# Nanobody variants against a PTS system fructose IIA component

The target is the PTS system fructose IIA component from Erysipelotrichales.

Target sequence: MIGLVVATHGSLAEAFVDSGRLIVGNIGNVAQLGLFHGDSIEQFEIKIRRAIEQTDEGDGVIVLTDLLGGSPCNVSARAIGSLYKDRKLECFYGINLPIFLEAVTSRSFMDFDQLKEHMEKIFQDTYGVLSSKIRYSACEE

Starting nanobody, numbered sequentially along the chain: EVQLVESGGGVVQPGGSLRLSCVASRITFILVEAAWYRQTPGNQRDWLATITFLGATAYADSVKGRFTVSRDNAKNTVYLQMNSLRPEDTALYYCRDGNRDYWGQGTLVTVSS

Modelled complex:
């Protein structure tokens, strides 16, 4: 099973996993890491490296993070750079609940390259303006 | 608790087509991962196809190329398009929540000349 490491500012990583369990039930092989005010960036990098190593069952690991250029993202890039020669690794930033749930469910029948390609392809379809998808009942007529 | 309702079954001649629907009709969460199964009398339910919320699919070899799973997330509905139907496709067809043990009641498909 492909490993997932969710690395974010604050409790956001925990919230993704909690919402995931609420919606799809049990989720295995997922690590969640939050960076809080006062935390050591160097220690956070060590945690990300260890989470990658612990979740890598031989099928690769996808890191999911929030703001591009934020410490969770930058530290994930460094951790991946130190580990990628021996592992299949990728990082997606700016994640949302749809893309997280898709990673959790699709990894059961996709290999690493298939999952990476699928997530990359559909990411643009995970957000939008609701009125472009449906009509508000009373206001449209 | 999720309640799944299958529909679209019926009698069709060999080579024909049918489209099955599965609607999650109770309160609670979106049908994020859905699967189609079928069962003949005296046998276990056979997995046919799976679809994720954002459209990743997998198929059993027995139906690959003939059956297509799809979904409409705005309607919380999953579909199974069955083409080139054969007598051996005669079965009770079930929709399942892929992450939980929730099953519909099934819809009967009969392929008969």
């Amino acid at each position: 099973m492909i490993g997932l490491v969710v690395a974010t500012h604050g409790s956001l990583a925990e919230a993704f996993v909690d919402s995931g369990r609420l919606i799809v039930g049990n989720i295995g092989n997922v690590a969640q890491l939050g960076l809080f005010h006062g935390d050591s960036i160097e220690q956070f990098e060590i945690k990300i490296r260890r989470a990658i190593e612990q979740t890598d069952e031989g099928d690769g690991v996808i890191v999911l993070t929030d703001l591009l250029g934020g410490s969770p993202c930058n530290v994930s890039a460094r951790a991946i750079g130190s580990l990628y020669k021996d592992r299949k690794l990728e990082c997606f930033y700016g994640i949302n609940l749809p893309i997280f749930l898709e990673a959790v469910t699709s990894r059961s029948f996709m290999d690493f390259d298939q999952l990476k390609e699928h997530m990359e392809k559909i990411f643009q379809d995970t957000y939008g303006v609701l009125s472009s998808k449906i009509r508000y009942s009373a206001c449209e007529e | 608790e999720v309640q799944l309702v299958e529909s679209g079954g019926g009698v069709v001649q060999p080579g024909g087509s049918l489209r099955l629907s599965c609607v999650a009709s109770r309160i609670t969460f979106i049908l994020v991962e859905a699967a189609w199964y079928r069962q003949t009398p005296g046998n276990q339910r056979d997995w046919l196809a799976t679809i994720t919320f954002l459209g990743a699919t997998a198929y059993a070899d027995s139906v690959k190329g003939r059956f297509t799973v799809s979904r409409d997330n705005a309607k919380n509905t999953v579909y199974l398009q069955m083409n080139s139907l054969r007598p051996e496709d005669t079965a009770l067809y079930y929709c399942r929540d892929g992450n939980r043990d929730y099953w519909g009641q099934g819809t009967l498909v009969t392929v008969s000349s």

All structures and effects described here are computed, and none has been confirmed by experiment.

## Candidate 1

The nanobody receives leucine in place of Glu33 (CDR1), with histidine in place of Thr52 and glutamine in place of Leu54 (CDR2). Glu33 rests against target Thr105. Thr52 hydrogen-bonds to target Glu102 and contacts Thr105, Ser106 and Phe109. Leu54 lies against target Pro98, Glu102 and Ile122, its backbone also bonding to Glu102.

Predicted binding is reduced, and the starting design remains the running best. No reliable pose emerges; histidine may crowd its site, and glutamine may be too polar for leucine's.

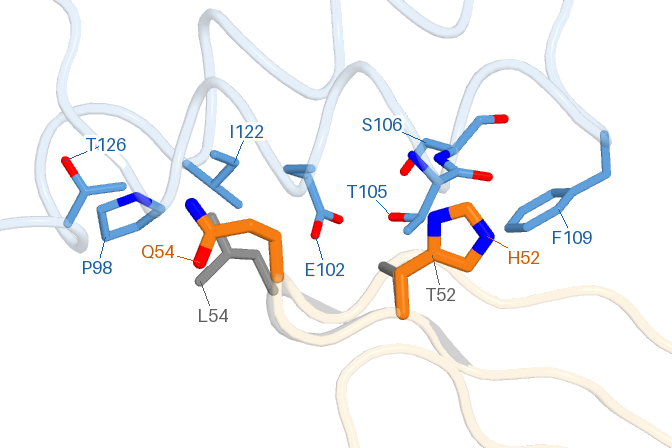
Nanobody Gln54 and His52, overlaid on the earlier pose near target Glu102 and Phe109, with old side chains gray, new ones orange and target residues blue. Throughout, dashed lines are the polar contacts of just the one model drawn; the text counts only contacts that most of the models share.

## Candidate 2

This candidate has valine in place of Phe53 and tyrosine in place of both Asn99 and Arg100 (CDR3). Phe53 grazes target Glu102, Asn99 contacts target Val24, and Arg100 hydrogen-bonds to the backbone of target Leu22 and Ile23.

The combination is computed to be strongly unfavorable. Its placement is uncertain, and adjacent tyrosines may be too bulky here.

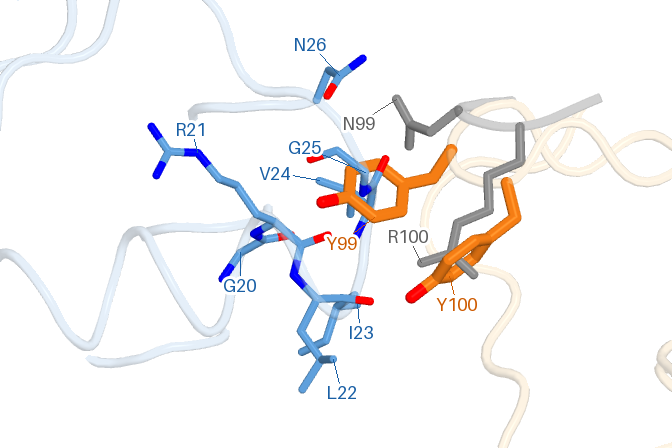
Nanobody Tyr99 and Tyr100, overlaid on the earlier pose beside target Leu22, Ile23 and Val24.

## Candidate 3

The mutations are leucine in place of Phe29, alanine in place of Leu54 and tyrosine in place of Ala56. Phe29 touches target Ile23, Leu54 covers target Pro98 and Ile122, and Ala56 meets target Phe109 and His118.

Predicted binding is greatly reduced, with no dependable pose. Alanine plausibly leaves a hydrophobic patch unfilled, while tyrosine may overfill a small space.

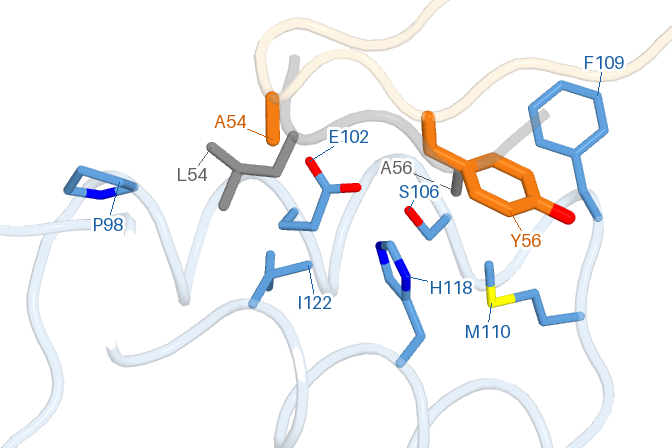
Nanobody Ala54 and Tyr56 near target Pro98, Phe109, His118 and Ile122.

## Candidate 4

Isoleucine appears in place of both Val32 and Thr57, and leucine in place of Asn99. Val32 and Asn99 contact target Val24, while Thr57 skims target Phe109.

The set is computed to be unfavorable. Ile32 adds target Ile23, Ile57 and Leu99 keep the old contacts, and nanobody Arg100 gains packing against Ile23 and Val24. These contacts do not explain the decline.

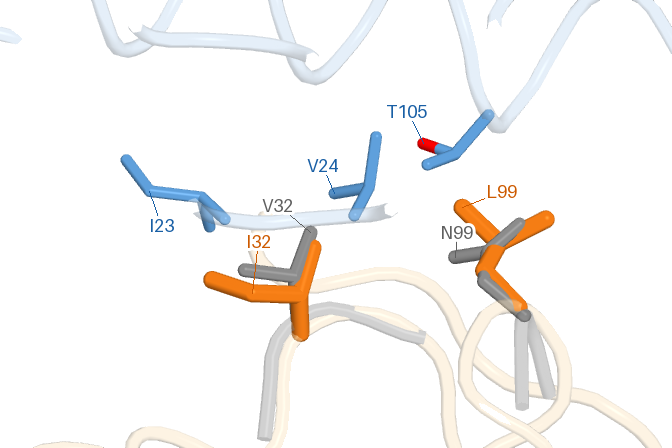
Nanobody Ile32 and Leu99 with target Ile23, Val24 and Thr105.

## Candidate 5

The nanobody takes tyrosine in place of Phe29, glycine in place of Ala56 and phenylalanine in place of Arg100. The old residues touch, respectively, target Ile23, the Phe109 and His118 pair, and the Leu22 and Ile23 backbone.

Predicted binding is essentially unchanged, so the running best stays. Tyr29 makes no stable contact, Gly56 forms a backbone hydrogen bond to target Glu102, and Phe100 lies over target Ile23, Val24 and Gly25. Gains and losses may cancel.

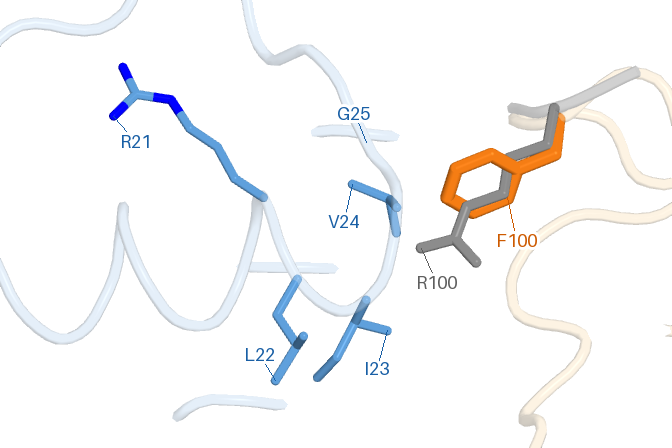
Phenylalanine in place of nanobody Arg100, beside target Ile23, Val24 and Gly25.

## Candidate 6

Here threonine is in place of Gly55, tyrosine in place of Ala56 and phenylalanine in place of Arg100. Gly55 brushes target Glu102, Ala56 contacts target Phe109 and His118, and Arg100 bonds to the target backbone.

Predicted binding is reduced, and no pose is well defined. Since candidate 5 accommodates Phe100, added bulk in CDR2 is the likelier cause.

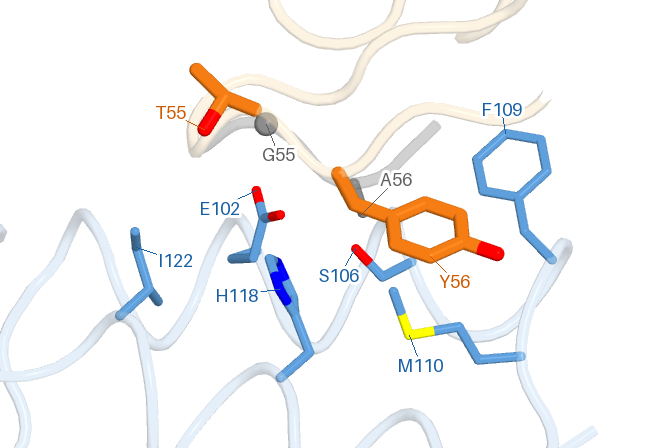
Nanobody Thr55 and Tyr56 near target Glu102, Phe109 and His118.

## Candidate 7

CDR2 receives isoleucine in place of Leu54, arginine in place of Gly55 and threonine in place of Ala58. Leu54 and, marginally, Gly55 touch target Glu102, and Ala58 touches target Phe109.

These mutations are computed to be highly unfavorable and give no reliable pose. The loop may depend on glycine's backbone freedom or leucine's shape.

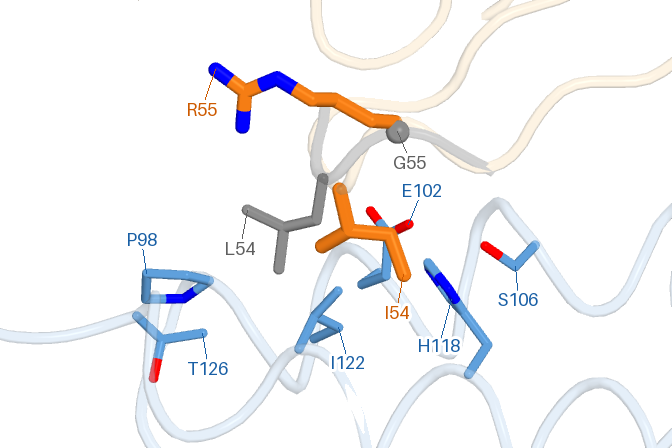
Nanobody Ile54 and Arg55, overlaid on the earlier pose near target Pro98, Glu102 and Ile122.

## Candidate 8

This candidate carries leucine in place of Val32, glycine in place of Thr52 and aspartate in place of Asn99. Val32 and Asn99 meet target Val24, and Thr52 bonds to target Glu102.

A large reduction in binding is predicted, with the pose unresolved. Glycine removes threonine's hydroxyl and packing surface, and aspartate may suit the nonpolar Val24 poorly.

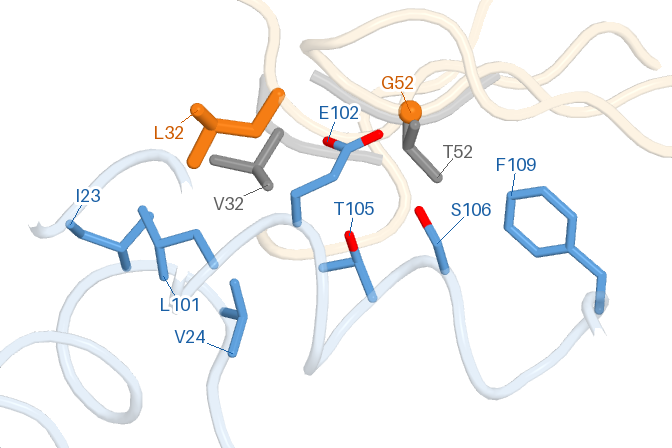
Nanobody Gly52 and Leu32 with target Val24, Glu102 and Thr105.

## Candidate 9

Lysine is introduced in place of both Glu33 and Ala58, and histidine in place of Arg100. The old residues contact target Thr105, Phe109, and the Leu22 and Ile23 backbone, respectively.

Predicted binding is about the same, and the mutations are not kept. Lys33 retains Thr105 and hydrogen-bonds to target Ser108, Lys58 retains Phe109, and His100 contacts target Val24. The new interactions may offset arginine's lost bonds.

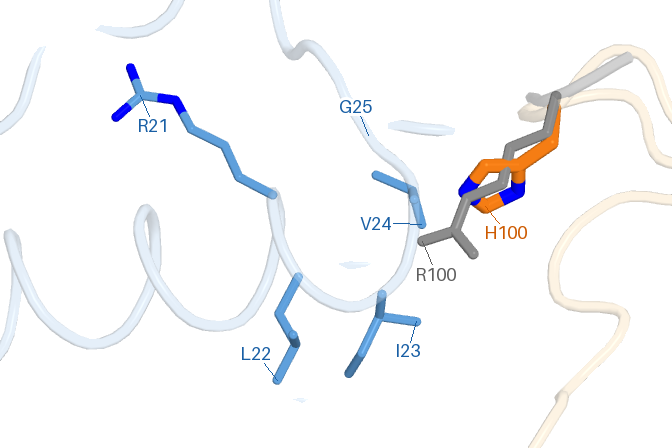
Histidine in place of nanobody Arg100, near target Leu22, Ile23 and Val24.

## Candidate 10

The mutations are serine in place of Thr52, tyrosine in place of Phe53 and isoleucine in place of Leu54. Thr52 and Leu54 engage target Glu102 and its neighbors, while Phe53 only grazes it.

Predicted binding is sharply reduced, and placement is uncertain. Although these substitutions are conservative, a missing methyl group or shifted branch point could spoil a close fit.

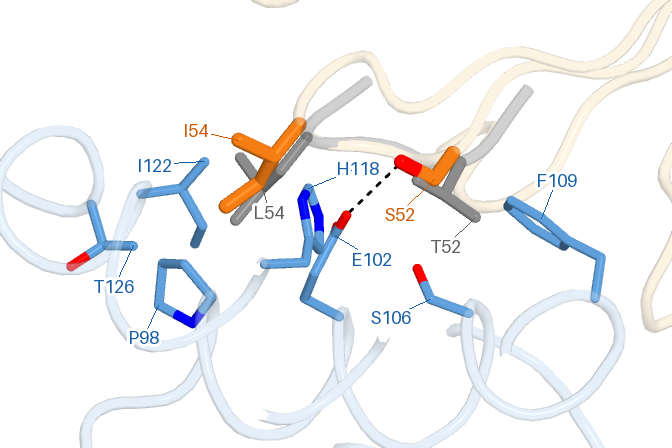
Nanobody Ser52 and Ile54 near target Pro98, Glu102 and Phe109.

## Candidate 11

The nanobody has tyrosine in place of Phe29, alanine in place of Leu54 and glycine in place of Arg100. Phe29 and Arg100 contact target Ile23, and Leu54 covers target Pro98 and Ile122.

The result is computed to be very unfavorable, without a dependable pose. Tyr29 is tolerated in candidate 5, which points toward the shortened side chains at 54 and 100.

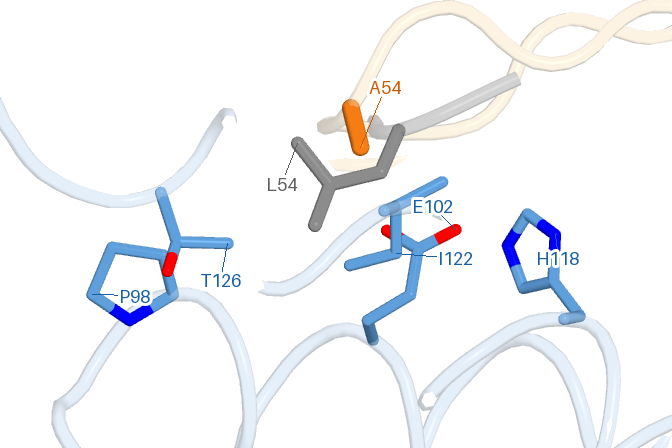
Alanine in place of nanobody Leu54, near target Pro98, Glu102 and Ile122.

## Candidate 12

Phenylalanine goes in place of both Glu33 and Arg100, and glycine in place of Ala56. Glu33 touches target Thr105, Ala56 touches target Phe109 and His118, and Arg100 bonds to the target backbone.

Predicted binding is improved, and this candidate becomes the running best. Phe33 contacts target Thr105, Ser108 and Phe109, Phe100 covers target Ile23, Val24 and Gly25, and Gly56 makes only glancing contacts. Candidate 5 shares Gly56 and Phe100, so aromatic packing by Phe33 may make the difference, although keeping Phe29 could also matter.

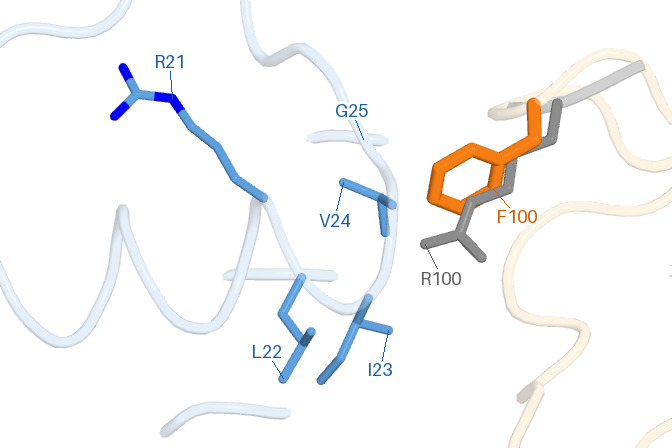
Phenylalanine in place of nanobody Arg100, with target Ile23, Val24 and Gly25.

## Candidate 13

The running best receives isoleucine in place of Phe33 and serine in place of both Gly56 and Ala58. Phe33 spans target Thr105, Ser108 and Phe109, Gly56 brushes Phe109 and nearby residues, and Ala58 rests against Phe109.

Predicted binding is greatly reduced, and no clear pose results. Losing the ring and adding hydroxyls may leave Phe109 with less suitable partners.

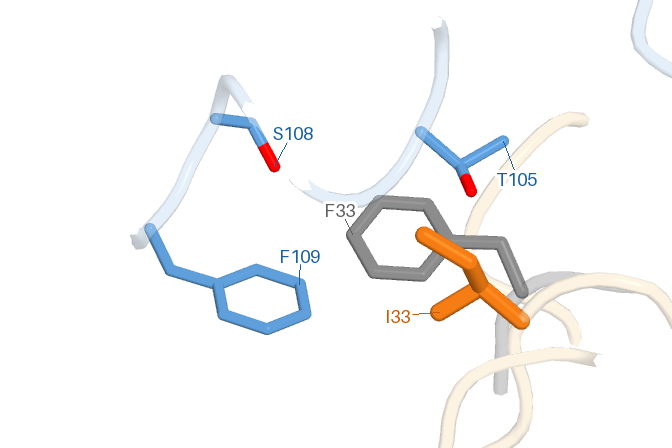
Isoleucine in place of nanobody Phe33, near target Thr105, Ser108 and Phe109.

## Candidate 14

This candidate has tyrosine in place of Phe53, lysine in place of Ala58 and glutamate in place of Gly98. Phe53 skims target Glu102, Ala58 contacts target Phe109, and Gly98 has no stable partner.

The combination is computed to be favorable and becomes the running best. Tyr53 makes a backbone hydrogen bond to Glu102, Lys58 lies against Phe109, and Glu98 forms no lasting contact. Nanobody Val32 loses target Val24. The new bond or lysine's long aliphatic stem may help, but no mutation is isolated.

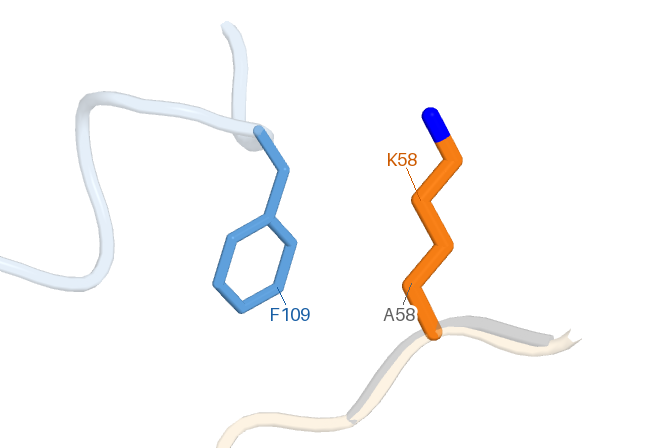
Lysine in place of nanobody Ala58, beside target Phe109.

## Candidate 15

The mutations are leucine in place of Phe33, tyrosine in place of Lys58 and arginine in place of Phe100. Phe33 and Lys58 contact target Phe109, Phe33 also meets Thr105, and Phe100 covers target Ile23 to Gly25.

Predicted binding is markedly reduced. Leu33 keeps the old partners, Tyr58 adds target Met110, and Arg100 bonds to the Ile23 backbone. Nanobody Val32 shifts from Ile23 to Val24, and Thr52 loses Thr105 and Phe109. Lost aromatic packing and a loosened CDR2 may be responsible.

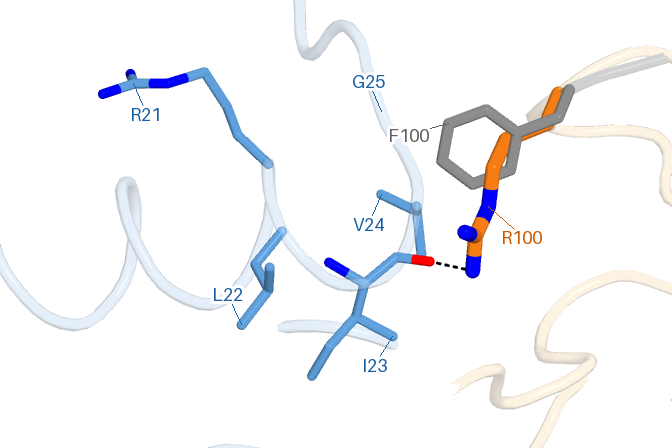
Arginine in place of nanobody Phe100, near target Leu22, Ile23 and Val24.

## Candidate 16

CDR2 takes phenylalanine in place of Leu54, arginine in place of Gly55 and threonine in place of Gly56. Leu54 contacts target Pro98, Glu102 and Ile122, and both glycines graze target Glu102 and His118.

The set is computed to be strongly unfavorable and yields no reliable pose. Every side chain grows, probably crowding a loop that runs close to the target.

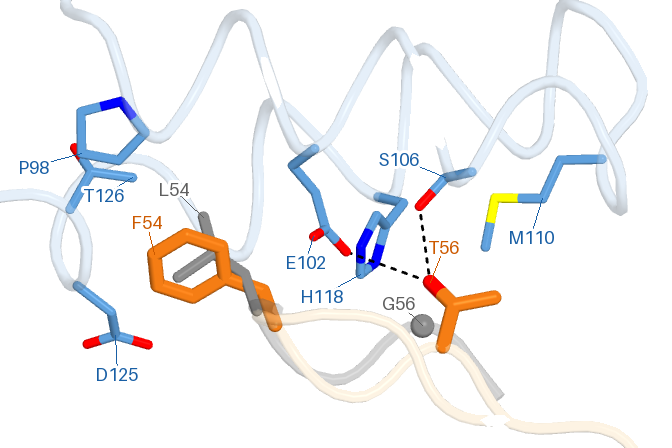
Nanobody Phe54 and Thr56 near target Pro98, Glu102 and His118.

## Candidate 17

Leucine appears in place of both Val32 and Asn99, and arginine in place of Thr52. Val32 touches target Ile23, Asn99 touches target Val24, and Thr52 bonds to target Glu102 amid Thr105, Ser106 and Phe109.

Predicted binding is far lower, and the pose is uncertain. Arginine could in principle pair with Glu102, but it may be too long for threonine's site.

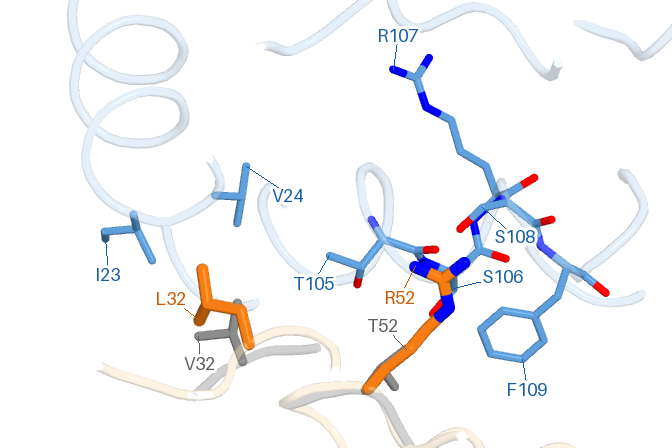
Nanobody Arg52 and Leu32, overlaid on the earlier pose near target Ile23, Thr105 and Phe109.

## Overall best design

Candidate 14 is the best design, carrying Phe33, Tyr53, Gly56, Lys58, Glu98 and Phe100. Its predicted binding is greatly improved over the start, with moderate confidence in the interface.

Final sequence: EVQLVESGGGVVQPGGSLRLSCVASRITFILVFAAWYRQTPGNQRDWLATITYLGGTKYADSVKGRFTVSRDNAKNTVYLQMNSLRPEDTALYYCRDENFDYWGQGTLVTVSS

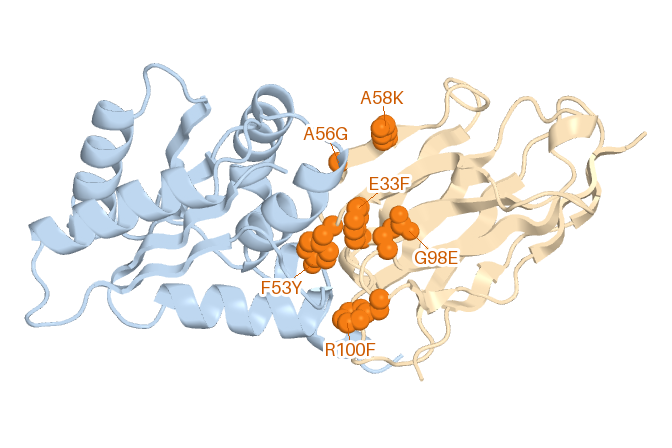
The whole final complex, with the target pale blue, the nanobody pale orange and the mutated side chains as orange spheres.

## What the predictions favor

The predictions favor a close-fitting CDR2 around target Glu102. Nanobody Thr52 and the backbones of Tyr53 and Leu54 hydrogen-bond to it, while Leu54 covers target Pro98 and Ile122. Every candidate that replaces Thr52, Leu54 or Gly55, or puts anything larger than alanine at 56, loses a reliable pose. Such changes are best avoided, although each is tested only alongside others.

On either side, the predictions favor nonpolar packing. Target Phe109 is met by nanobody Phe33, Thr50, Thr52 and Lys58, while target Ile23 to Gly25 takes Phe100, supported by Val32 and Asn99. Aromatic rings at 33 and 100 are favored over the alternatives tried, whereas no candidate that enlarges Val32 or replaces Asn99 improves predicted binding.